The target was a DNA-binding response regulator of the OmpR family from Luteibacter, or possibly one domain of it. Its site comprised two strands, the neighbouring loops and the C-terminal helix. All structures and binding effects described here were computed, and none was measured.

Target sequence: MDVNMPRVLVFEDNLLLAGTLEDVLARLGCRVVASAASVDRAMASVRDTPCDFAVVDLDLQGCMAWPVLDSLSSRGIAYIVTTCARPADIPPEYVDSLTVSKPYDMQQLSRAVDAVRLHEHI

Starting nanobody sequence: DVQLVESGGGLVQPGGSLRLSCAASGRTFSDYNMGWFRQAPGKAREFVVAISTRGNTKDAVSLEGRFTISRDNAKNTVYLQINSLRPEDTAVYYCASYYSLVHLPVDRPRNYNYWGQGTLVTVSS

Computed backbone of the complex, before any changes:
């Protein structure tokens, strides 16, 4: 068992993009342990599936994933946001702090995965 | 890798002010959120203040706004301005960073990947 293989949740409603992202994460040494294409399913995954971090598209089938980000934050789960879209109405708690990666930016995703691996007890 | 070096610590009198600096080298500084922590003798390391890549800040409420963070991306440097110094502010002050695309609570030391060696601030009693 590779104890340095981060467990990842993937929330993306485009099946081709989700598959590509899962392949990239696997090449980066991650194990995708669940995925979801809707806010409701993503919320259930965050609740039910142990993980080390999540990759979240903010627009899941036309619904904004703000509740998913709230759930991840309340549980102390690291996440990155991978969306092309700029949210029209950003909740106050995210207006100054939300950082998004570009779609298919392998370097940014690699650096984020590295940061999650280094996220150990000090 | 990001390398961090703090400076500016020293002996100060109560009620005084002090400015600490943190010079960063290595990977692109503008991609990292930065924070200041401190550790007093016999105590756990505690959160002081943090600043995002976009310049937004969060400070520890218990410090009553006496600690102000700023960053200069052109100089790859983060500053901590400490005002109205008290003897209980005596501690080693640490600069820390983490990659800005990863979202985590900023007030937990374990969420920071890179740390400086620290600079000692002593406030006379």
């Amino acid at each position: 068992m590779d104890v340095n293989m981060p467990r990842v949740l993937v929330f993306e409603d485009n099946l081709l993009l989700a598959g590509t992202l899962e392949d990239v994460l696997a090449r980066l040494g991650c194990r995708v342990v669940a995925s979801a294409a809707s806010v409701d399913r993503a919320m259930a995954s965050v609740r039910d599936t142990p993980c080390d971090f999540a990759v979240v598209d903010l627009d899941l089938q036309g619904c904004m994933a703000w509740p998913v980000l709230d759930s991840l934050s309340s549980r102390g789960i690291a996440y990155i946001v991978t969306t092309c879209a700029r949210p029209a109405d950003i909740p106050p708690e995210y207006v100054d702090s939300l950082t998004v990666s570009k779609p298919y930016d392998m370097q940014q995703l690699s650096r984020a995965v590295d940061a999650v691996r280094l996220h150990e007890h000090i | 890798d990001v390398q961090l070096v703090e400076s500016g610590g020293g002996l100060v009198q109560p009620g005084g002010s002090l400015r600490l600096s943190c010079a960063a080298s290595g990977r692109t500084f503008s991609d990292y959120n930065m924070g200041w922590f401190r550790q007093a003798p016999g105590k756990a390391r505690e959160f002081v203040v943090a600043i995002s890549t976009r310049g937004n800040t969060k400070d520890a409420v218990s410090l009553e706004g006496r600690f102000t963070i700023s960053r200069d991306n052109a100089k790859n440097t983060v500053y901590l301005q400490i005002n109205s110094l008290r003897p209980e502010d005596t501690a080693v002050y640490y600069c820390a960073s983490y990659y800005s695309l990863v979202h985590l609570p900023v007030d937990r030391p374990r969420n920071y990947n890179y740390w400086g060696q620290g600079t000692l601030v002593t406030v006379s009693s």

Residues are numbered sequentially along each chain, without an antibody scheme. Initially, the binder's CDR3 lay against the strands and helix, CDR1 met target Arg111, and CDR2 reached target Asp96. Each candidate was made from the best design so far, called the template.

For binding to the target, p.Tyr99Met + p.Arg110Tyr + p.Asn113Ser was predicted to be strongly detrimental. Binder Tyr99 had rested on target Arg111 and Ala112, Asn113 had hydrogen-bonded to the backbone of target Ala115, and Arg110 was peripheral. The candidate could not be placed reliably, perhaps because it lost those helix contacts.

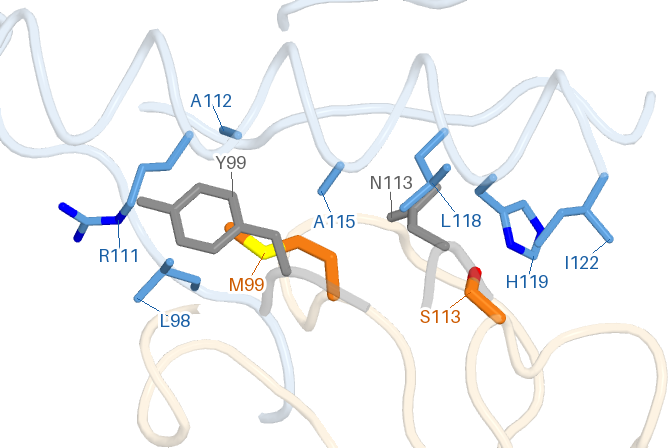
The swaps p.Tyr99Met + p.Asn113Ser near target Arg111, Ala112 and Ala115, with old side chains gray, new ones orange and target residues blue. Only one of the repeated predictions is pictured each time, with dashes for its possible hydrogen bonds; some don't hold up in repeat predictions, and the text doesn't count them.

In comparison to the template, the binder carrying p.Leu101Thr + p.Arg110Lys + p.Tyr114Phe showed a large loss of predicted affinity. No dependable complex emerged. Binder Leu101 had packed against target Thr99, Ser101 and Gln108, which the shorter threonine may reach poorly, although the two peripheral swaps could also have contributed.

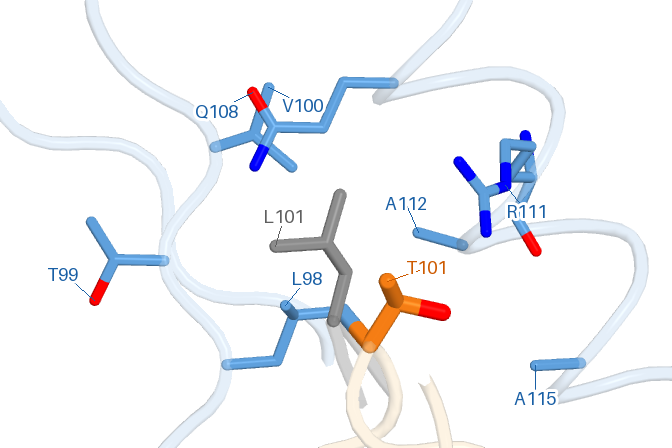
The swap p.Leu101Thr near target Thr99 and Gln108.

For p.Tyr112Asn, the predicted outcome was a large loss of affinity. Binder Tyr112 had only grazed target Ile122, so its contacts did not explain why the binding orientation became uncertain.

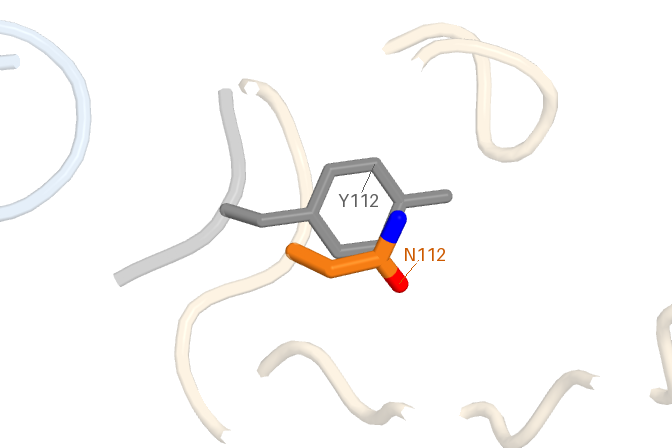
The swap p.Tyr112Asn, with no target residue near enough to draw.

The swap p.Tyr114Arg was computed to be very harmful to binding. Binder Tyr114 had scarcely met target Leu118, yet the candidate had no reliable placement. The ring may have supported the nanobody's own loop.

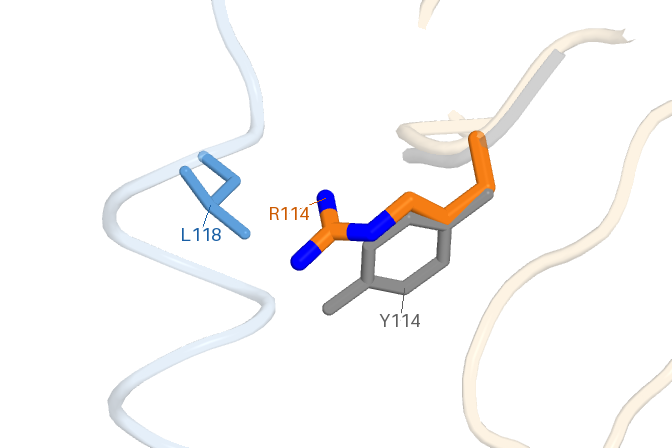
The swap p.Tyr114Arg, overlaid on the template's pose beside target Leu118.

Compared with the template, the binder carrying p.Tyr99Asp + p.Leu101Tyr + p.Arg110Ser gained predicted affinity. Binder Asp99 formed a salt bridge with target Arg111, adding charge complementarity where tyrosine had offered only packing. The larger Tyr101 spread across target Leu98, Thr99, Val100, Arg111 and Ala112 and hydrogen-bonded to Gln108, while binder Ser110 stayed marginal. Binder Ser52 also replaced Asn56 in bonding to the backbone of target Asp96. This candidate became the template.

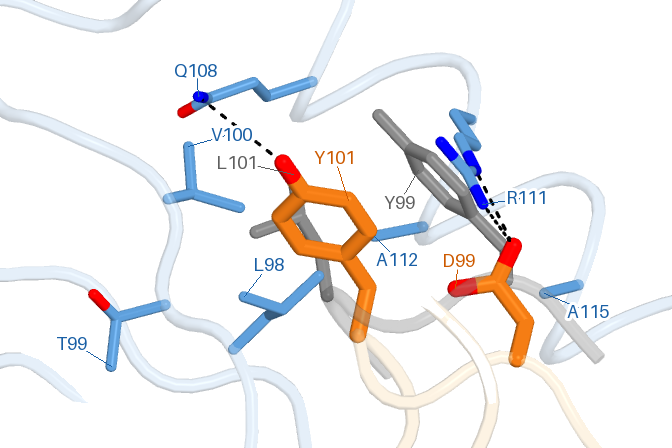
The swaps p.Tyr99Asp + p.Leu101Tyr near target Leu98, Gln108 and Arg111.

For p.His103Met, the prediction was a steep fall in affinity. Binder His103 had paired backbone to backbone with target Tyr79, touched Val81 and Ser97, and hydrogen-bonded to the backbone of Leu98. Methionine gave no trustworthy complex, possibly because it retained bulk there without histidine's polar groups.

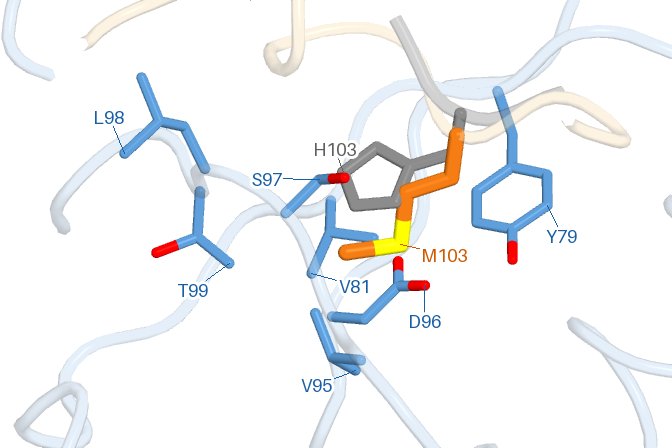
The swap p.His103Met, overlaid on the template's pose near target Tyr79, Val81 and Leu98.

For binding, p.Ser52Glu + p.Thr53Arg + p.Ser100Tyr was predicted to be severely detrimental. Binder Ser52 and Ser100 had bonded to the backbones of target Asp96 and Leu98, respectively, while binder Thr53 made little contact. The candidate found no convincing orientation. Glutamate may have been repelled by the aspartate, and tyrosine may have crowded the backbone pairing.

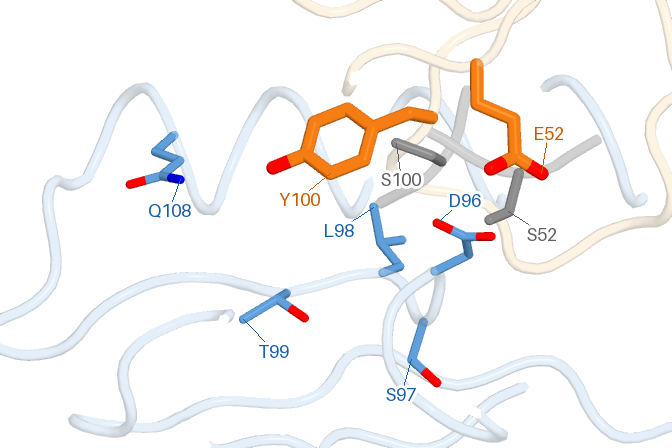
The swaps p.Ser52Glu + p.Ser100Tyr near target Asp96 and Leu98.

Relative to the template, the binder carrying p.Asp99Phe + p.Leu104Met + p.Tyr112Trp showed much lower modelled affinity. Its placement was unresolved. Phenylalanine could not keep the salt bridge to target Arg111, but binder Leu104, which had lain against target Ala78 and His119, changed too, as did the outlying binder Tyr112, so the cause was not isolated.

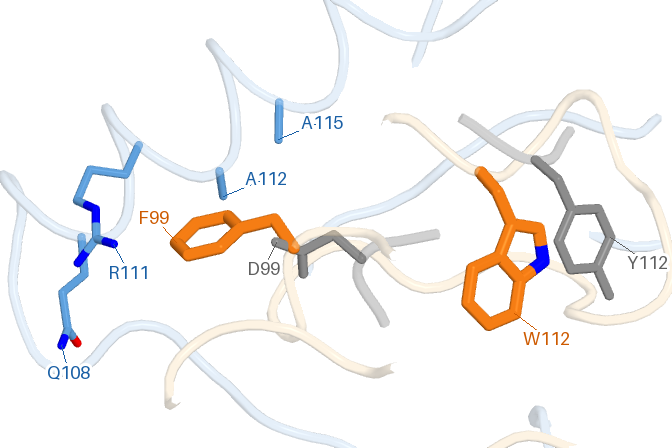
The swaps p.Asp99Phe + p.Tyr112Trp, shown with target Arg111 and Ala115.

For p.Tyr101His, the computed outcome was a large loss of affinity. Histidine still touched target Leu98 and Ala112 but lost the packing against Thr99, Val100, Gln108 and Arg111, along with the hydrogen bond to Gln108. The smaller, more polar ring apparently could not span strand and helix as fully.

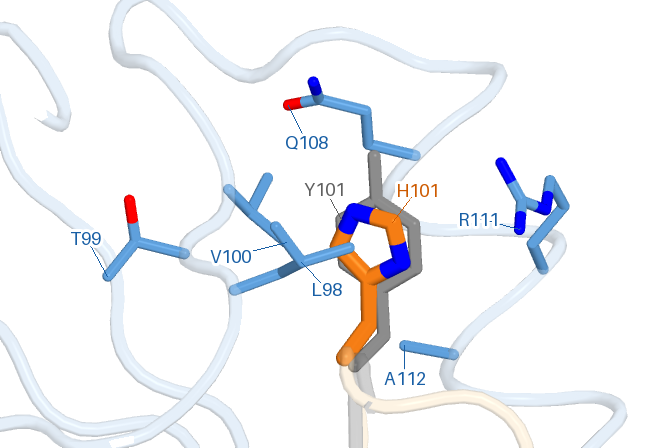
The swap p.Tyr101His near target Leu98, Gln108 and Ala112.

The swap p.Asn111Asp was predicted to be highly unfavorable for binding. Binder Asn111 had hydrogen-bonded to target His119. Aspartate has a similar shape but is charged and lacks the amide's hydrogen-bond donor, and either difference might explain why no reliable complex was obtained.

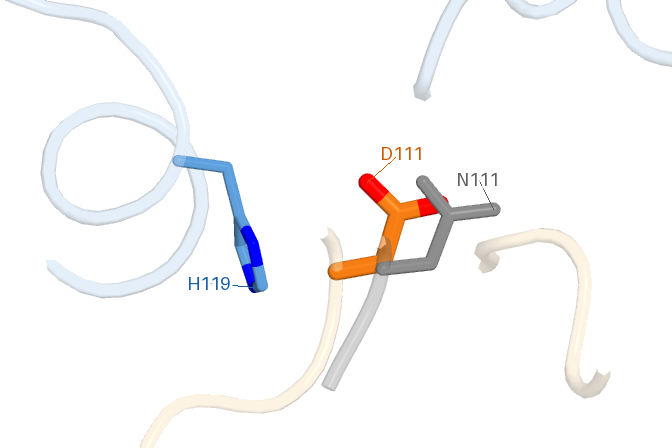
The swap p.Asn111Asp beside target His119.

In comparison to the template, the binder carrying p.Asp99Tyr + p.Tyr101Leu lost predicted affinity. Both restored residues still packed against the target, but the salt bridge from position 99 to target Arg111 and the hydrogen bond to target Gln108 disappeared. Because binder Ser110 remained, this reversal suggested that the pair had contributed to the earlier gain.

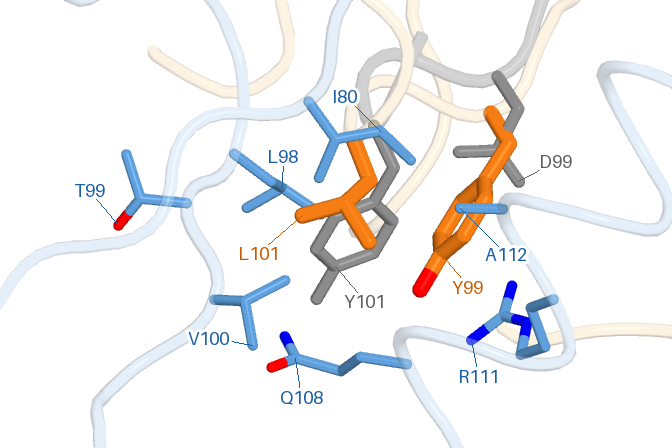
The swaps p.Asp99Tyr + p.Tyr101Leu near target Ile80, Gln108 and Arg111.

For p.Asn56Leu + p.His103Phe + p.Leu104Ile, the expected outcome was a major loss of affinity. The complex could not be modelled with confidence. Binder Asn56 and His103 had bonded to the backbones of target Pro92 and Leu98, which nonpolar side chains cannot do, and isoleucine altered the branching beside target Ala78. Their separate effects were unknown.

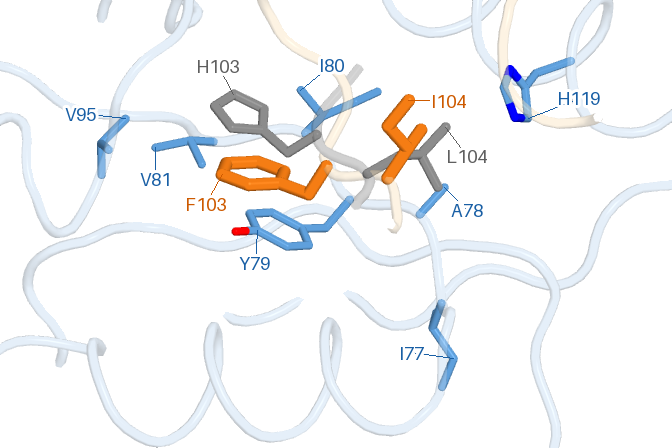
The swaps p.His103Phe + p.Leu104Ile, overlaid on the template's pose near target Ala78, Tyr79 and His119.

For binding to the target, p.Asn33Leu was predicted to be detrimental. Binder Asn33 had hydrogen-bonded to target Ser97, whereas leucine made no consistent contact. New bonds from CDR2 to target Asp96 apparently did not compensate.

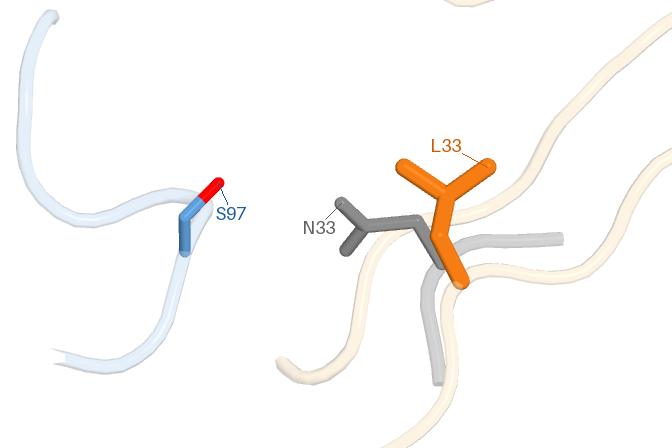
The swap p.Asn33Leu beside target Ser97.

Against the template, the binder carrying p.Arg54Met + p.Ser100Met showed a sharp drop in computed affinity. Binder Arg54 had hydrogen-bonded to the backbones of target Pro87, Ile90 and Val95, a network that methionine's side chain cannot reproduce. Added bulk at binder position 100, against target Leu98, may also explain the uncertain placement.

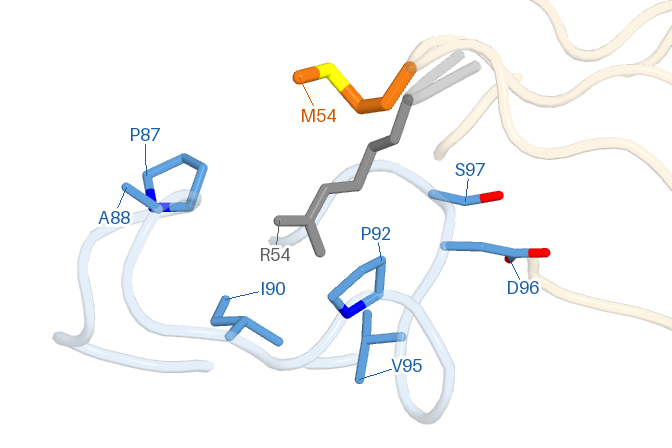
The swap p.Arg54Met, overlaid on the template's pose near target Pro87, Ile90 and Val95.

For p.Asn56Met, the predicted outcome was a gain of affinity. Methionine gave up the hydrogen bond to the backbone of target Pro92 but packed along Pro92, Glu93 and Asp96. Its flexible chain probably suited the proline ring and the carbon portions of the acidic residues. Binder Arg54 also gained a backbone bond with target Asp96, and binder Val102 reached target His119. The swap was carried forward.

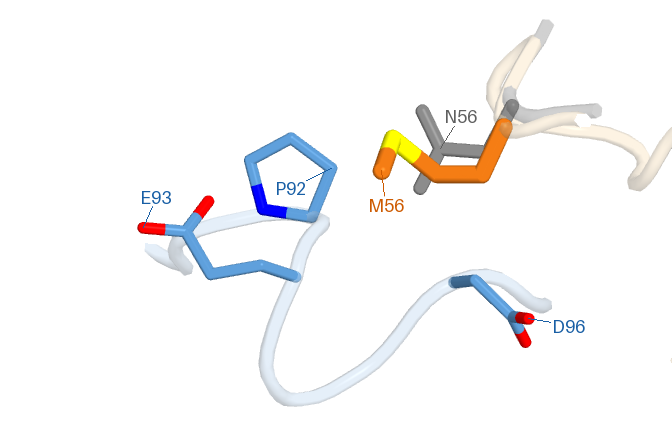
The swap p.Asn56Met near target Pro92, Glu93 and Asp96.

For binding, p.Asp31Thr + p.His103Gly was predicted to be beneficial. Binder Thr31 kept contact with target Leu98 and replaced a salt bridge to target Arg111 with a hydrogen bond. Gly103 lost histidine's side-chain contacts yet preserved the backbone pairing with target Tyr79. Binder Pro105 newly met target Ser73, although binder Asn33 and Ser52 lost hydrogen bonds. Glycine may have let the loop settle in a way methionine could not, but neither swap was tested alone. Both entered the template.

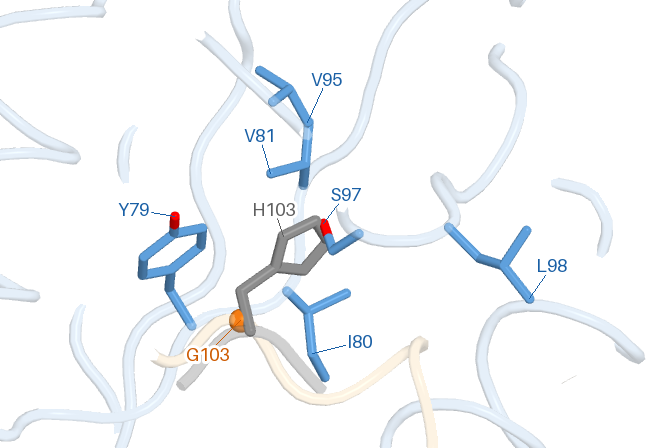
The swap p.His103Gly near target Tyr79, Val81 and Leu98.

Compared with the template, the binder carrying p.Arg54Phe + p.Asn113His showed far weaker predicted affinity. No credible orientation emerged. Phenylalanine could not donate arginine's hydrogen bonds to the target loop, a plausible cause, although replacing binder Asn113 may also have disturbed packing against target His119.

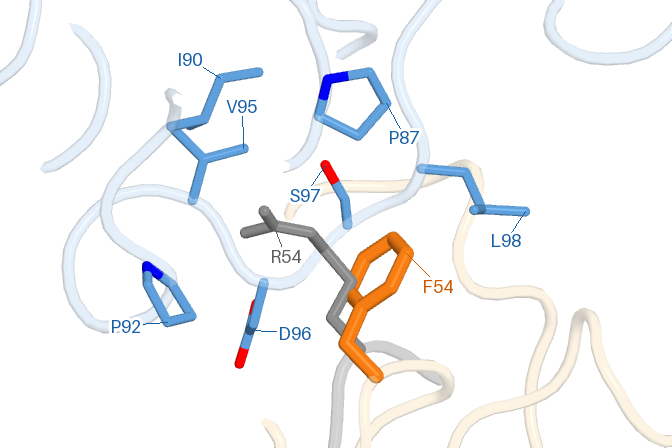
The swap p.Arg54Phe, overlaid on the template's pose near target Pro87, Ile90 and Val95.

The best design overall carried p.Asp31Thr + p.Asn56Met + p.Tyr99Asp + p.Leu101Tyr + p.His103Gly + p.Arg110Ser. It was predicted to bind far better than the starting nanobody, with a confidently modelled interface.

Final sequence: DVQLVESGGGLVQPGGSLRLSCAASGRTFSTYNMGWFRQAPGKAREFVVAISTRGMTKDAVSLEGRFTISRDNAKNTVYLQINSLRPEDTAVYYCASYDSYVGLPVDRPSNYNYWGQGTLVTVSS

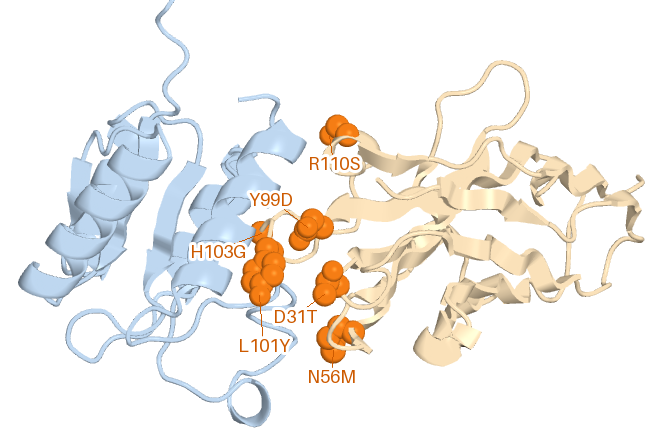
The final complex, with the target pale blue, the binder pale orange and side chains differing from the start as orange spheres.

For this target, the predictions favored a CDR3 that paired its backbone with target Leu98 and Tyr79 through small residues, Ser100 and Gly103. They also favored an acidic residue at binder position 99, facing target Arg111, and a tyrosine at 101, spanning strand and helix. In CDR2, the preferred combination was arginine at 54, donating hydrogen bonds to the target backbone, and flexible, nonpolar methionine at 56. A polar residue at binder position 31 engaged target Arg111 without needing a charge.

The predictions argued against leucine at binder position 33, histidine at 101, methionine at 103 and aspartate at 111. Less certainly, because the swaps came in groups, they disfavored an acid at 52, nonpolar residues at 54 and bulk at 100. They also favored keeping binder Tyr112 and Tyr114, despite how little either touched the target.